# Reading the interface between DsrE and a minibinder

The target is the sulfur reduction protein DsrE from the Asgard group of archaea, or possibly one domain of it. Its binding site combines a largely hydrophobic strand near the C-terminus with neighboring helices and loops.

Target sequence: MGKIAFLLMTSPYTFQNSDTVIKLAQAALKAGHEVTGVYLYTDGVYNAVKAIKPSDDRDRNIAELFGELIEKGIPVVSCPICAQYRGVQAEEQLLNGSKFDGLGALSEFVEEADRILIFTS

Starting minibinder, 90 residues: GPVEAEVRRLVAAGDDEGIRRYLEEQLSKVKSARELVGVLLIFANLAPNAVESQADPEGVAREIGPDELVETLRHQPVYVFDVKRILKNN

This is the structural model for those sequences.
């Protein structure tokens, strides 16, 4: 059993990173591991925008998938400054159960973790 | 700060090997999760292609996930850092 923190720095749908984070987090919980948190930084803040709607309803909705992680008790936290620079300024724009918080939240996720996985471009 | 400035200098020089050595040096000096996060964010922002992990990402996937995720991680730019090992050594 292990404790894993995620740092996601890329937007949804540009790379497979969001899909991989979701799959790893789900697999970790199923295997009896703990996910201490997912921190969304830089372009990664777009993953928690609740208004995301794929043009094809049959495509996976990345925001809804992160919402499933939240429902399972995984903290999903967005950098407020990164979001403000990207036009995401109000918490009502974020997934229910997620929030803005500074790098102190990431530090807490990492302090409790055995490993941090960083997804960048 | 001085770490950020040195990383920027190495990036401007195109010195990928120097960046990797400098990351290893900085990781050997961090004493807290806050310091570790600070170092990792500087390098991930300024030099993402030159960052090396301290742990086997395929090993992490085998521990926690199905075998198809191991192959995905083999071909994906993901960096895995063993927090306990880094902080224990410092």
């Amino acid at each position: 059993m292990g404790k894993i923190a995620f740092l996601l720095m890329t937007s949804p749908y540009t790379f497979q990173n969001s899909d991989t984070v979701i799959k790893l987090a789900q697999a970790a919980l199923k295997a009896g591991h703990e996910v201490t948190g997912v921190y969304l930084y830089t372009d990664g803040v777009y993953n928690a925008v609740k208004a995301i709607k794929p043009s094809d309803d049959r495509d996976r909705n990345i925001a809804e998938l992160f919402g499933e992680l939240i429902e399972k008790g995984i903290p999903v936290v967005s950098c407020p400054i990164c979001a403000q620079y990207r036009g995401v300024q109000a918490e009502e724009q974020l997934l229910n159960g997620s929030k803005f918080d500074g790098l102190g939240a990431l530090s807490e996720f990492v302090e409790e973790a055995d490993r941090i996985l960083i997804f960048t471009s | 700060g001085p770490v950020e400035a040195e990383v920027r200098r190495l990036v401007a020089a195109g010195d990928d090997e120097g960046i990797r050595r400098y990351l290893e040096e900085q990781l050997s000096k961090v004493k807290s999760a806050r310091e570790l996060v600070g170092v990792l964010l500087i390098f991930a922002n300024l030099a993402p292609n030159a960052v090396e992990s301290q742990a086997d990402p395929e090993g992490v996937a085998r521990e926690i996930g199905p075998d198809e995720l191991v192959e995905t991680l083999r071909h994906q730019p993901v960096y895995v850092f063993d927090v306990k090992r880094i902080l224990k050594n410092n």

In the starting design, binder residues 78 to 82 form a strand that pairs with the target's strand at Ile116 and Ile118. The binder's third helix lies against target Leu103, Leu106 and Val110, while its fourth and fifth helices meet the target helix bearing Lys23, Leu24 and Ala28.

All structures and outcomes here come from a structural model, so they are plausible predictions that no experiment has checked. Each candidate is made from, and compared with, the best design so far, called the template.

## 1. Position 77

What follows from changing proline 77 to arginine, in the loop before the binder's strand?

Prediction: The modelled interaction gets stronger, and Arg77 enters the template. Proline only grazes target Ile118 and Thr120. Arginine rests against target Thr120 and Ser121, makes a backbone-to-backbone hydrogen bond with the former and bonds to the backbone of the latter. Proline has a constrained backbone with no amide hydrogen, so replacing it probably lets the strand pairing extend.

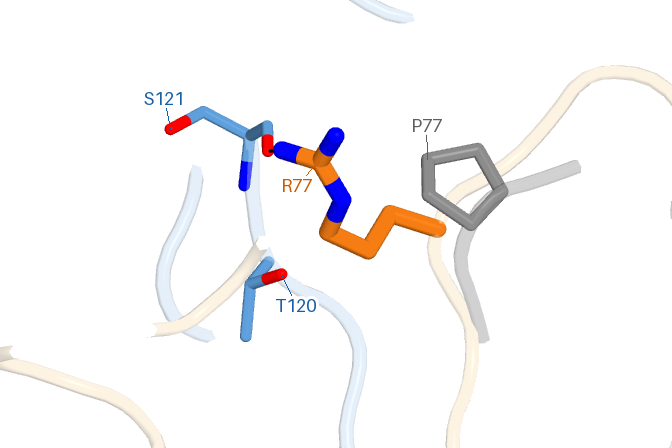
Proline 77 to arginine beside target Thr120 and Ser121, with the old side chain gray, the new one orange and target residues blue. The close-ups each come from a single predicted structure, whose polar contacts are dashed; the text goes by what most predictions agree on, which may be fewer bonds.

## 2. Position 34

How does the binder respond to changing arginine 34 to asparagine in its third helix?

Prediction: It is about as likely to bind, by the model, and the template stands. Asparagine turns a marginal contact with target Ser107 into a hydrogen bond. Lost packing, between binder Ala33 and target Val110 and between binder Val60 and target Leu117, may offset that gain.

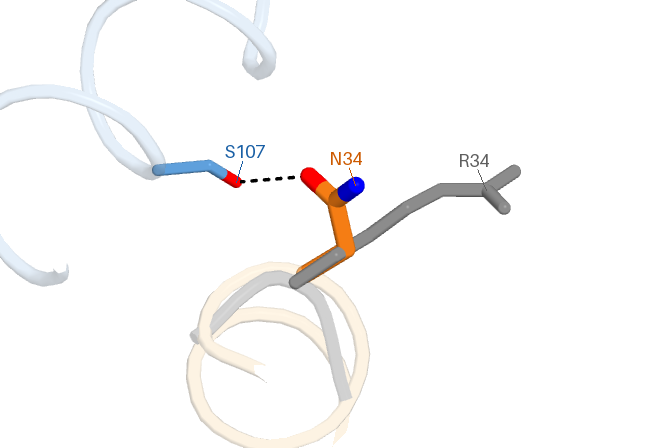
Arginine 34 to asparagine, with target Ser107.

## 3. Position 66

What is the effect of proline 66 to alanine, between the binder's fourth and fifth helices?

Prediction: This mutation is predicted to boost binding and is carried forward. Proline skims target Ala27, and alanine only skims Leu24 and Ala27. Elsewhere, binder Gln76 gains contact with target Asn17, while binder Ile64 loses target Ile4. These small shifts do not clearly explain the result, although the loop may settle more easily without proline.

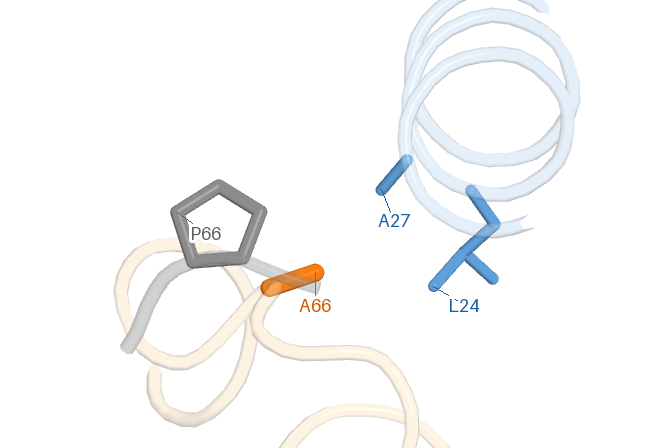
Proline 66 to alanine, near target Leu24 and Ala27.

## 4. Position 45

Does changing asparagine 45 to methionine in the binder's third helix make a difference?

Prediction: The modelled interaction holds steady, so Asn45 stays. Asparagine lies at the fringe of target Met9, Tyr41 and Thr42, whereas methionine settles against Tyr41. A flexible nonpolar chain suits an aromatic ring, but this contact brings no evident advantage.

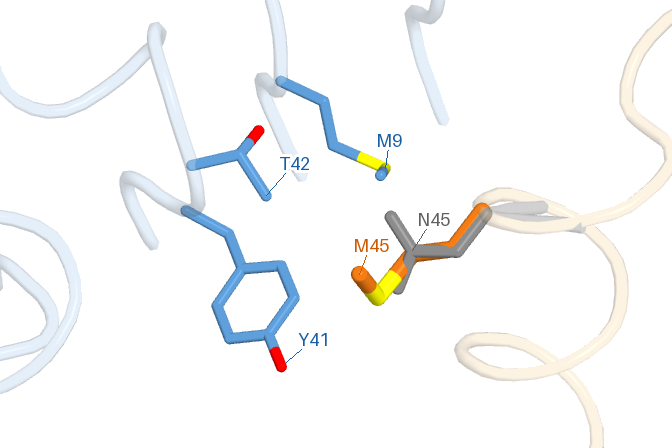
Asparagine 45 to methionine, with target Met9, Tyr41 and Thr42.

## 5. Position 83

Just beyond the binder's strand, what comes of valine 83 to isoleucine?

Prediction: Binding is predicted to stay much the same, and the template keeps valine. Both residues touch target Val110, Asp114, Arg115 and Ile116 and form a backbone hydrogen bond with Asp114. Isoleucine also reaches target Ala113, suggesting room for an extra carbon but little need for it.

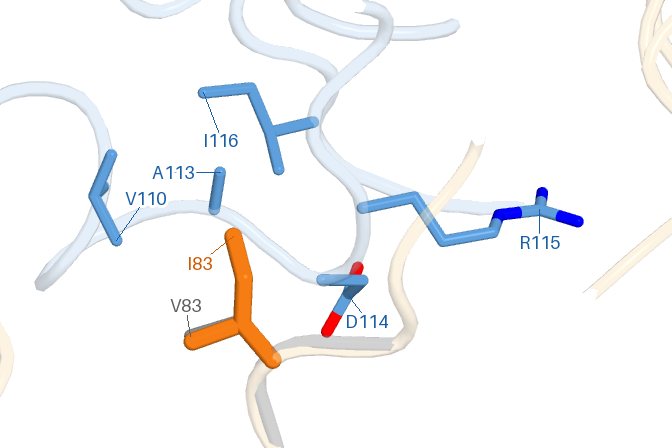
Valine 83 to isoleucine, among target Val110 and Ala113 through Ile116.

## 6. Position 72

How does threonine 72 to histidine fare in the binder's fifth helix?

Prediction: The candidate is neither more nor less likely to bind, by the model, and is set aside. Threonine brushes target Thr20, and the larger histidine only brushes Gln16 and Thr20. The position seems too peripheral for this swap to matter.

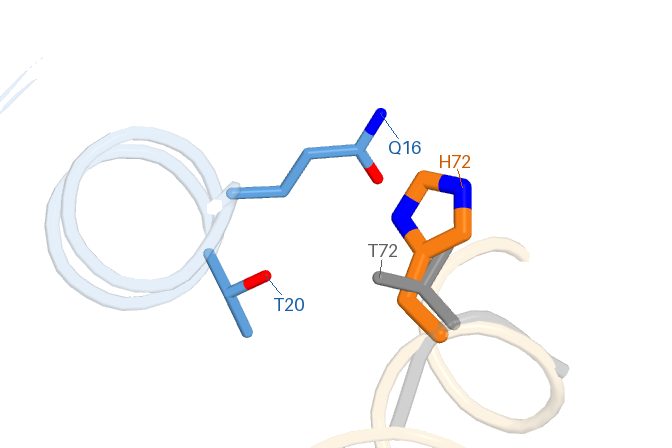
Threonine 72 to histidine, near target Gln16 and Thr20.

## 7. Positions 36, 76 and 77

What happens when the binder combines leucine 36 to tyrosine, glutamine 76 to asparagine and arginine 77 to tyrosine?

Prediction: The modelled interaction gets much weaker, and none of the mutations is kept. In the third helix, Tyr36 presses on target Val110, while binder Ala33 loses that contact. In the loop, the shorter Asn76 gives up glutamine's hydrogen bond to target Thr20 and scarcely reaches Asn17. Binder Tyr77 retains the backbone bond with target Thr120 but loses the packing there and the bond to Ser121. Thinning these polar links may be costly, though no single mutation can be blamed.

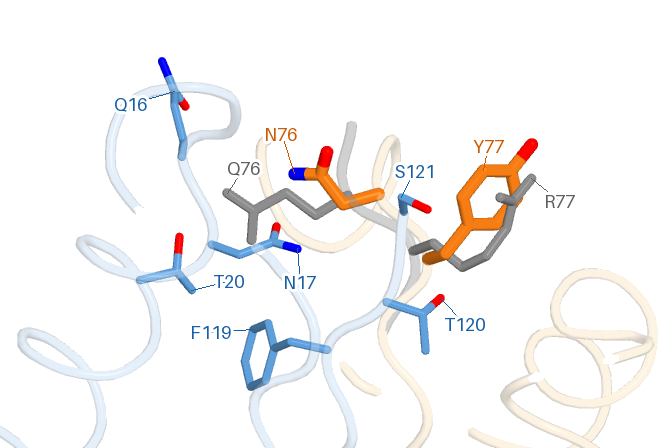
Arginine 77 to tyrosine and glutamine 76 to asparagine, with target residues including Asn17, Thr20, Thr120 and Ser121.

## 8. Positions 44, 55 and 79

What happens when the binder combines alanine 44 to phenylalanine, alanine 55 to aspartate and tyrosine 79 to phenylalanine?

Prediction: The candidate is more likely to bind, by the model, and all three mutations join the template. In the third helix, Ala44 touches only target Met9, whereas Phe44 spans Met9, Ile118 and Thr120. Binder loop position 55 has no lasting target contact before or after. On the binder's strand, Phe79 keeps the backbone bond with target Ile118 and the contact with Thr120, but no longer leans on Ile118.

Nearby, binder Asn45 gains a hydrogen bond to target Tyr41, while binder Leu40, Leu41 and Leu73 lose some packing. A large ring at 44 covering a mostly nonpolar patch is a plausible explanation, but that mutation is not tested alone.

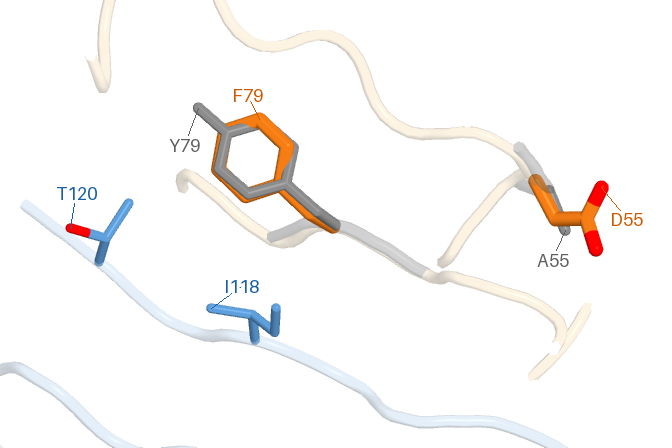
Tyrosine 79 to phenylalanine and alanine 55 to aspartate, with target Ile118 and Thr120.

## 9. Position 69

What does leucine 69 to glutamate do in the binder's fifth helix?

Prediction: The modelled interaction is about as strong as before, and Leu69 remains. Glutamate preserves leucine's packing against target Lys23 and Leu24 and adds a salt bridge to Lys23. The cost of drawing those charges out of water may cancel their attraction.

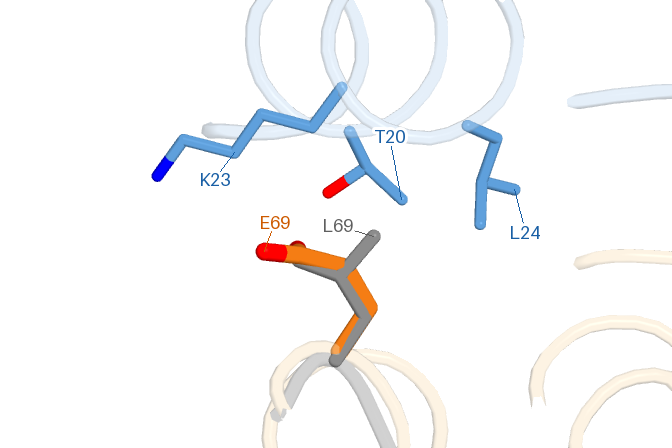
Leucine 69 to glutamate, beside target Thr20, Lys23 and Leu24.

## 10. Position 37

In the binder's third helix, what results from valine 37 to tryptophan?

Prediction: The mutation is predicted to diminish binding, so valine stays. Valine fits against target Leu106 and Val110. Tryptophan touches target Leu103, Leu106 and Ser107 and hydrogen-bonds to Ser107, but leaves Val110. Farther along, binder Phe44 loses target Met9, and binder Asn45 loses its bond to target Tyr41. The bulky ring may nudge the whole helix out of place.

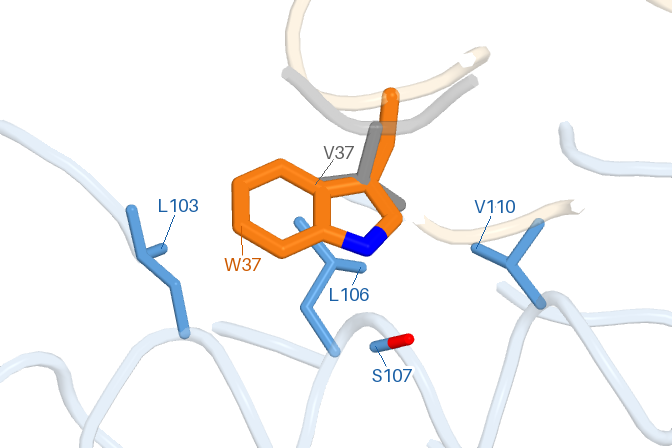
Valine 37 to tryptophan, with target Leu103, Leu106, Ser107 and Val110.

## 11. Position 79

Does phenylalanine 79 to tyrosine, which puts a hydroxyl back on the binder's strand, change anything?

Prediction: By the model, binding is about equally likely, and Phe79 is retained. Either residue bonds to the backbone of target Ile118 and rests on Thr120. This suggests that the gain in candidate 8 comes from the mutations at 44 or 55 rather than from removing the hydroxyl.

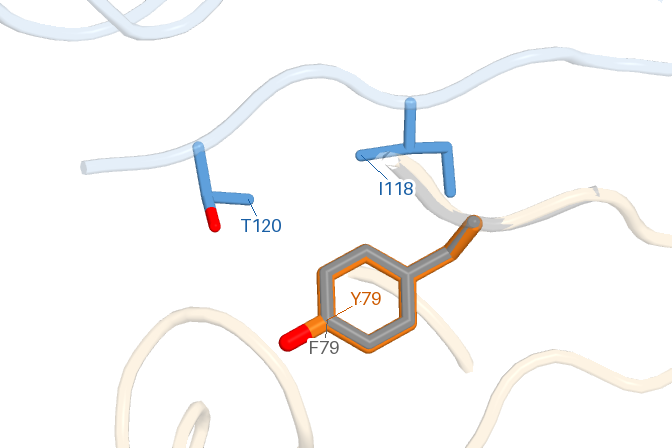
Phenylalanine 79 to tyrosine, beside target Ile118 and Thr120.

## 12. Position 76

How does glutamine 76 to tyrosine play out in the loop before the binder's strand?

Prediction: Predicted binding hardly moves, leaving Gln76 in place. Glutamine contacts target Asn17 and Thr20 and hydrogen-bonds to Thr20, while tyrosine lies against target Phe15 and Gln16 instead. The new packing may compensate for the lost bond, something the asparagine of candidate 7 does not offer.

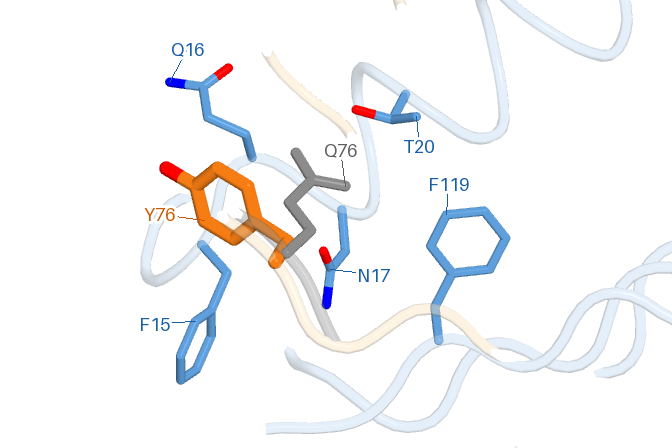
Glutamine 76 to tyrosine, with target Phe15, Gln16, Asn17, Thr20 and Phe119.

## 13. Position 82

At the end of the binder's strand, what follows from aspartate 82 to glutamate?

Prediction: The modelled interaction is essentially unchanged, and the template keeps aspartate. Both acidic side chains lie against target Arg115. With the same charge and the same partner, the extra length appears to add little.

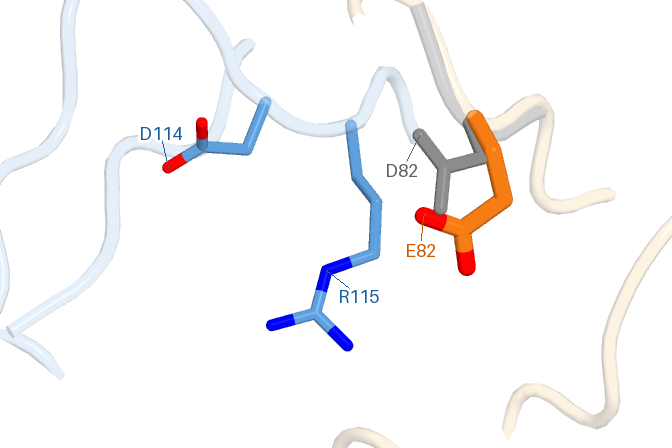
Aspartate 82 to glutamate, near target Asp114 and Arg115.

## 14. Positions 40, 44 and 79

How does the binder fare with leucine 40 to threonine, phenylalanine 44 to serine and phenylalanine 79 to tryptophan?

Prediction: It is far less likely to bind, by the model, and the template stands. Thr40 meets target Ile118 more closely than leucine does, but Ser44 keeps only target Met9, losing Ile118 and Thr120. Binder Trp79 holds its backbone bond yet no longer covers target Thr120, and binder Asn45 loses its bond to target Tyr41. Reduced aromatic cover over the target's strand is a likely cause, though the three effects cannot be separated.

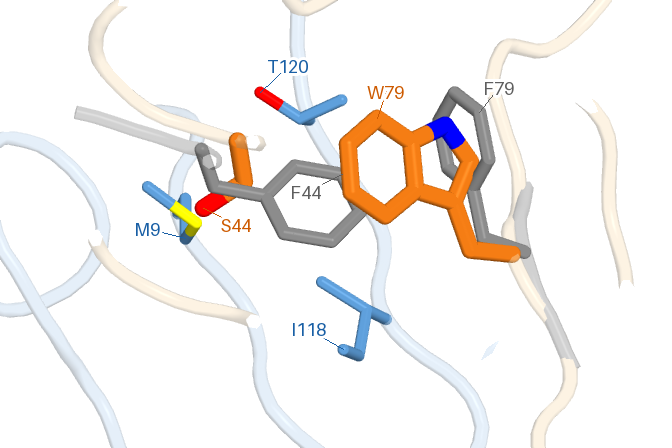
Phenylalanine 79 to tryptophan and phenylalanine 44 to serine, with target Met9, Ile118 and Thr120.

## 15. Position 81

What is the effect of phenylalanine 81 to aspartate within the binder's strand?

Prediction: This mutation is predicted to diminish binding sharply and is not kept. Phenylalanine lies on target Ile118 and forms a backbone hydrogen bond with Ile116, whereas aspartate makes no stable contact. Binder Gln76 also loses its packing against target Asn17 and Thr20. A short, charged side chain suits neither a strand nor a hydrophobic surface, and it probably disrupts the pairing.

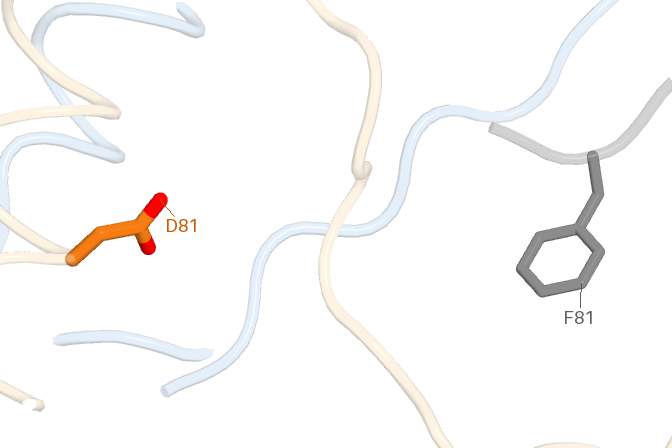
Phenylalanine 81 to aspartate, with the old binder overlaid on the new pose and no target residue near enough to draw.

## 16. Position 77

What comes of arginine 77 to lysine in the binder's loop?

Prediction: The modelled interaction stays level, and Arg77 remains. Lysine keeps the backbone bond with target Thr120 and the contact with Ser121, but drops the packing on Thr120 and the hydrogen bond to Ser121. Those extras seem dispensable here, which supports a backbone explanation for candidate 1.

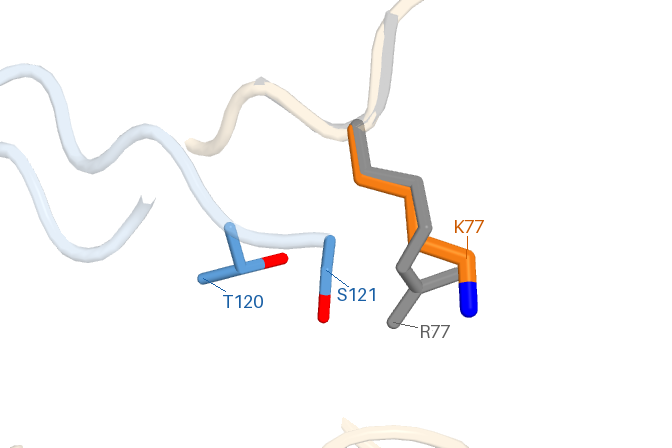
Arginine 77 to lysine, beside target Thr120 and Ser121.

## 17. Positions 37, 40 and 79

What do valine 37 to leucine, leucine 40 to phenylalanine and phenylalanine 79 to aspartate do to the binder together?

Prediction: The modelled interaction gets weaker, so the template is unaltered. Leu37 keeps target Leu106 but trades Val110 for Leu103 and Ser107, much as tryptophan does. Phe40 firms up faint contacts with target Ile116 and Ile118. Asp79 retains the backbone bond to target Ile118 but loses Thr120. Leaving Val110 or placing a charge by the hydrophobic strand could each contribute, but neither is isolated.

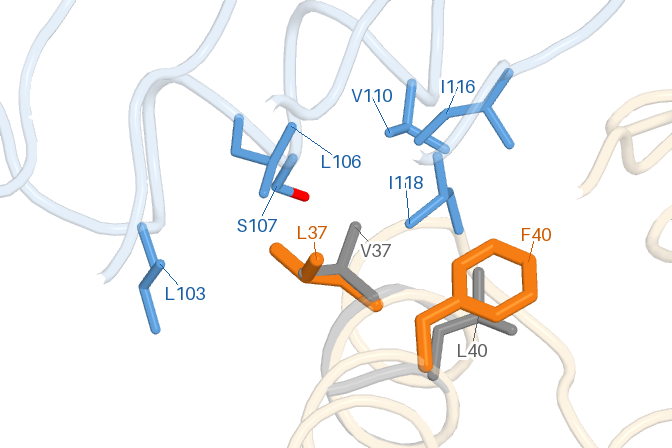
Valine 37 to leucine and leucine 40 to phenylalanine, with target Leu103, Leu106, Ser107, Val110, Ile116 and Ile118.

## 18. Position 64

In the binder's fourth helix, does isoleucine 64 to threonine matter?

Prediction: The candidate is roughly as likely to bind, by the model, and Ile64 stays. Isoleucine touches target Leu24, Ala27, Ala28 and His33, while the smaller, more polar threonine keeps only the alanines. The lost contacts apparently contribute little.

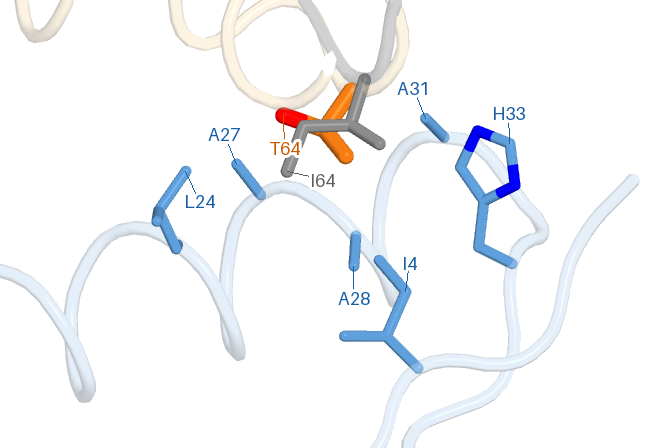
Isoleucine 64 to threonine, with target residues including Leu24, Ala27, Ala28 and His33.

## What the predictions favor

The best design overall is candidate 8, which is far more likely to bind than the starting design, by the model. It carries proline 77 to arginine, proline 66 to alanine, alanine 44 to phenylalanine, alanine 55 to aspartate and tyrosine 79 to phenylalanine.

Final sequence: GPVEAEVRRLVAAGDDEGIRRYLEEQLSKVKSARELVGVLLIFFNLAPNAVESQDDPEGVAREIGADELVETLRHQRVFVFDVKRILKNN

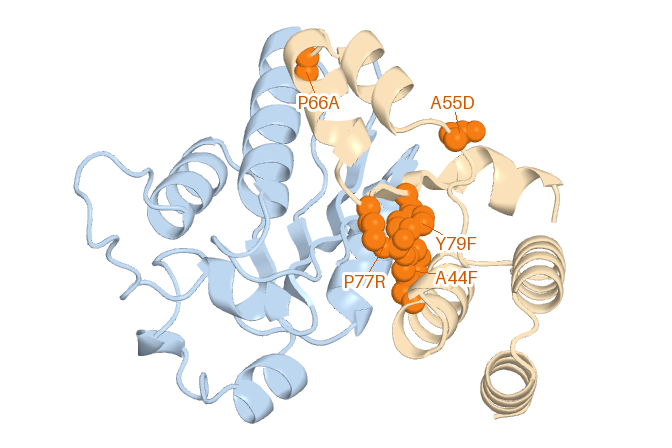
The whole final complex, with the target pale blue, the binder pale orange and side chains that differ from the start as orange spheres.

The predictions favor a binder that pairs with the target's C-terminal stretch, with backbone hydrogen bonds from binder positions 77, 79, 81 and 83 to target Thr120, Ile118, Ile116 and Asp114, respectively. Along this binder segment they favor arginine or lysine at 77, phenylalanine or tyrosine at 79, phenylalanine at 81, and valine or isoleucine at 83.

Elsewhere, the favored binder has a compact valine at 37 against target Leu106 and Val110, alanine at 66, and probably phenylalanine at 44 over target Met9, Ile118 and Thr120. Glutamine and tyrosine serve about equally at binder position 76, and positions 34, 45, 64, 69, 72 and 82 tolerate the substitutions tried.

The model argues against proline at binder positions 66 and 77, tryptophan at 37 and especially aspartate at 81. Serine at 44, asparagine at 76, and aspartate or tryptophan at 79 also warrant caution, although they are seen only in combination with other mutations.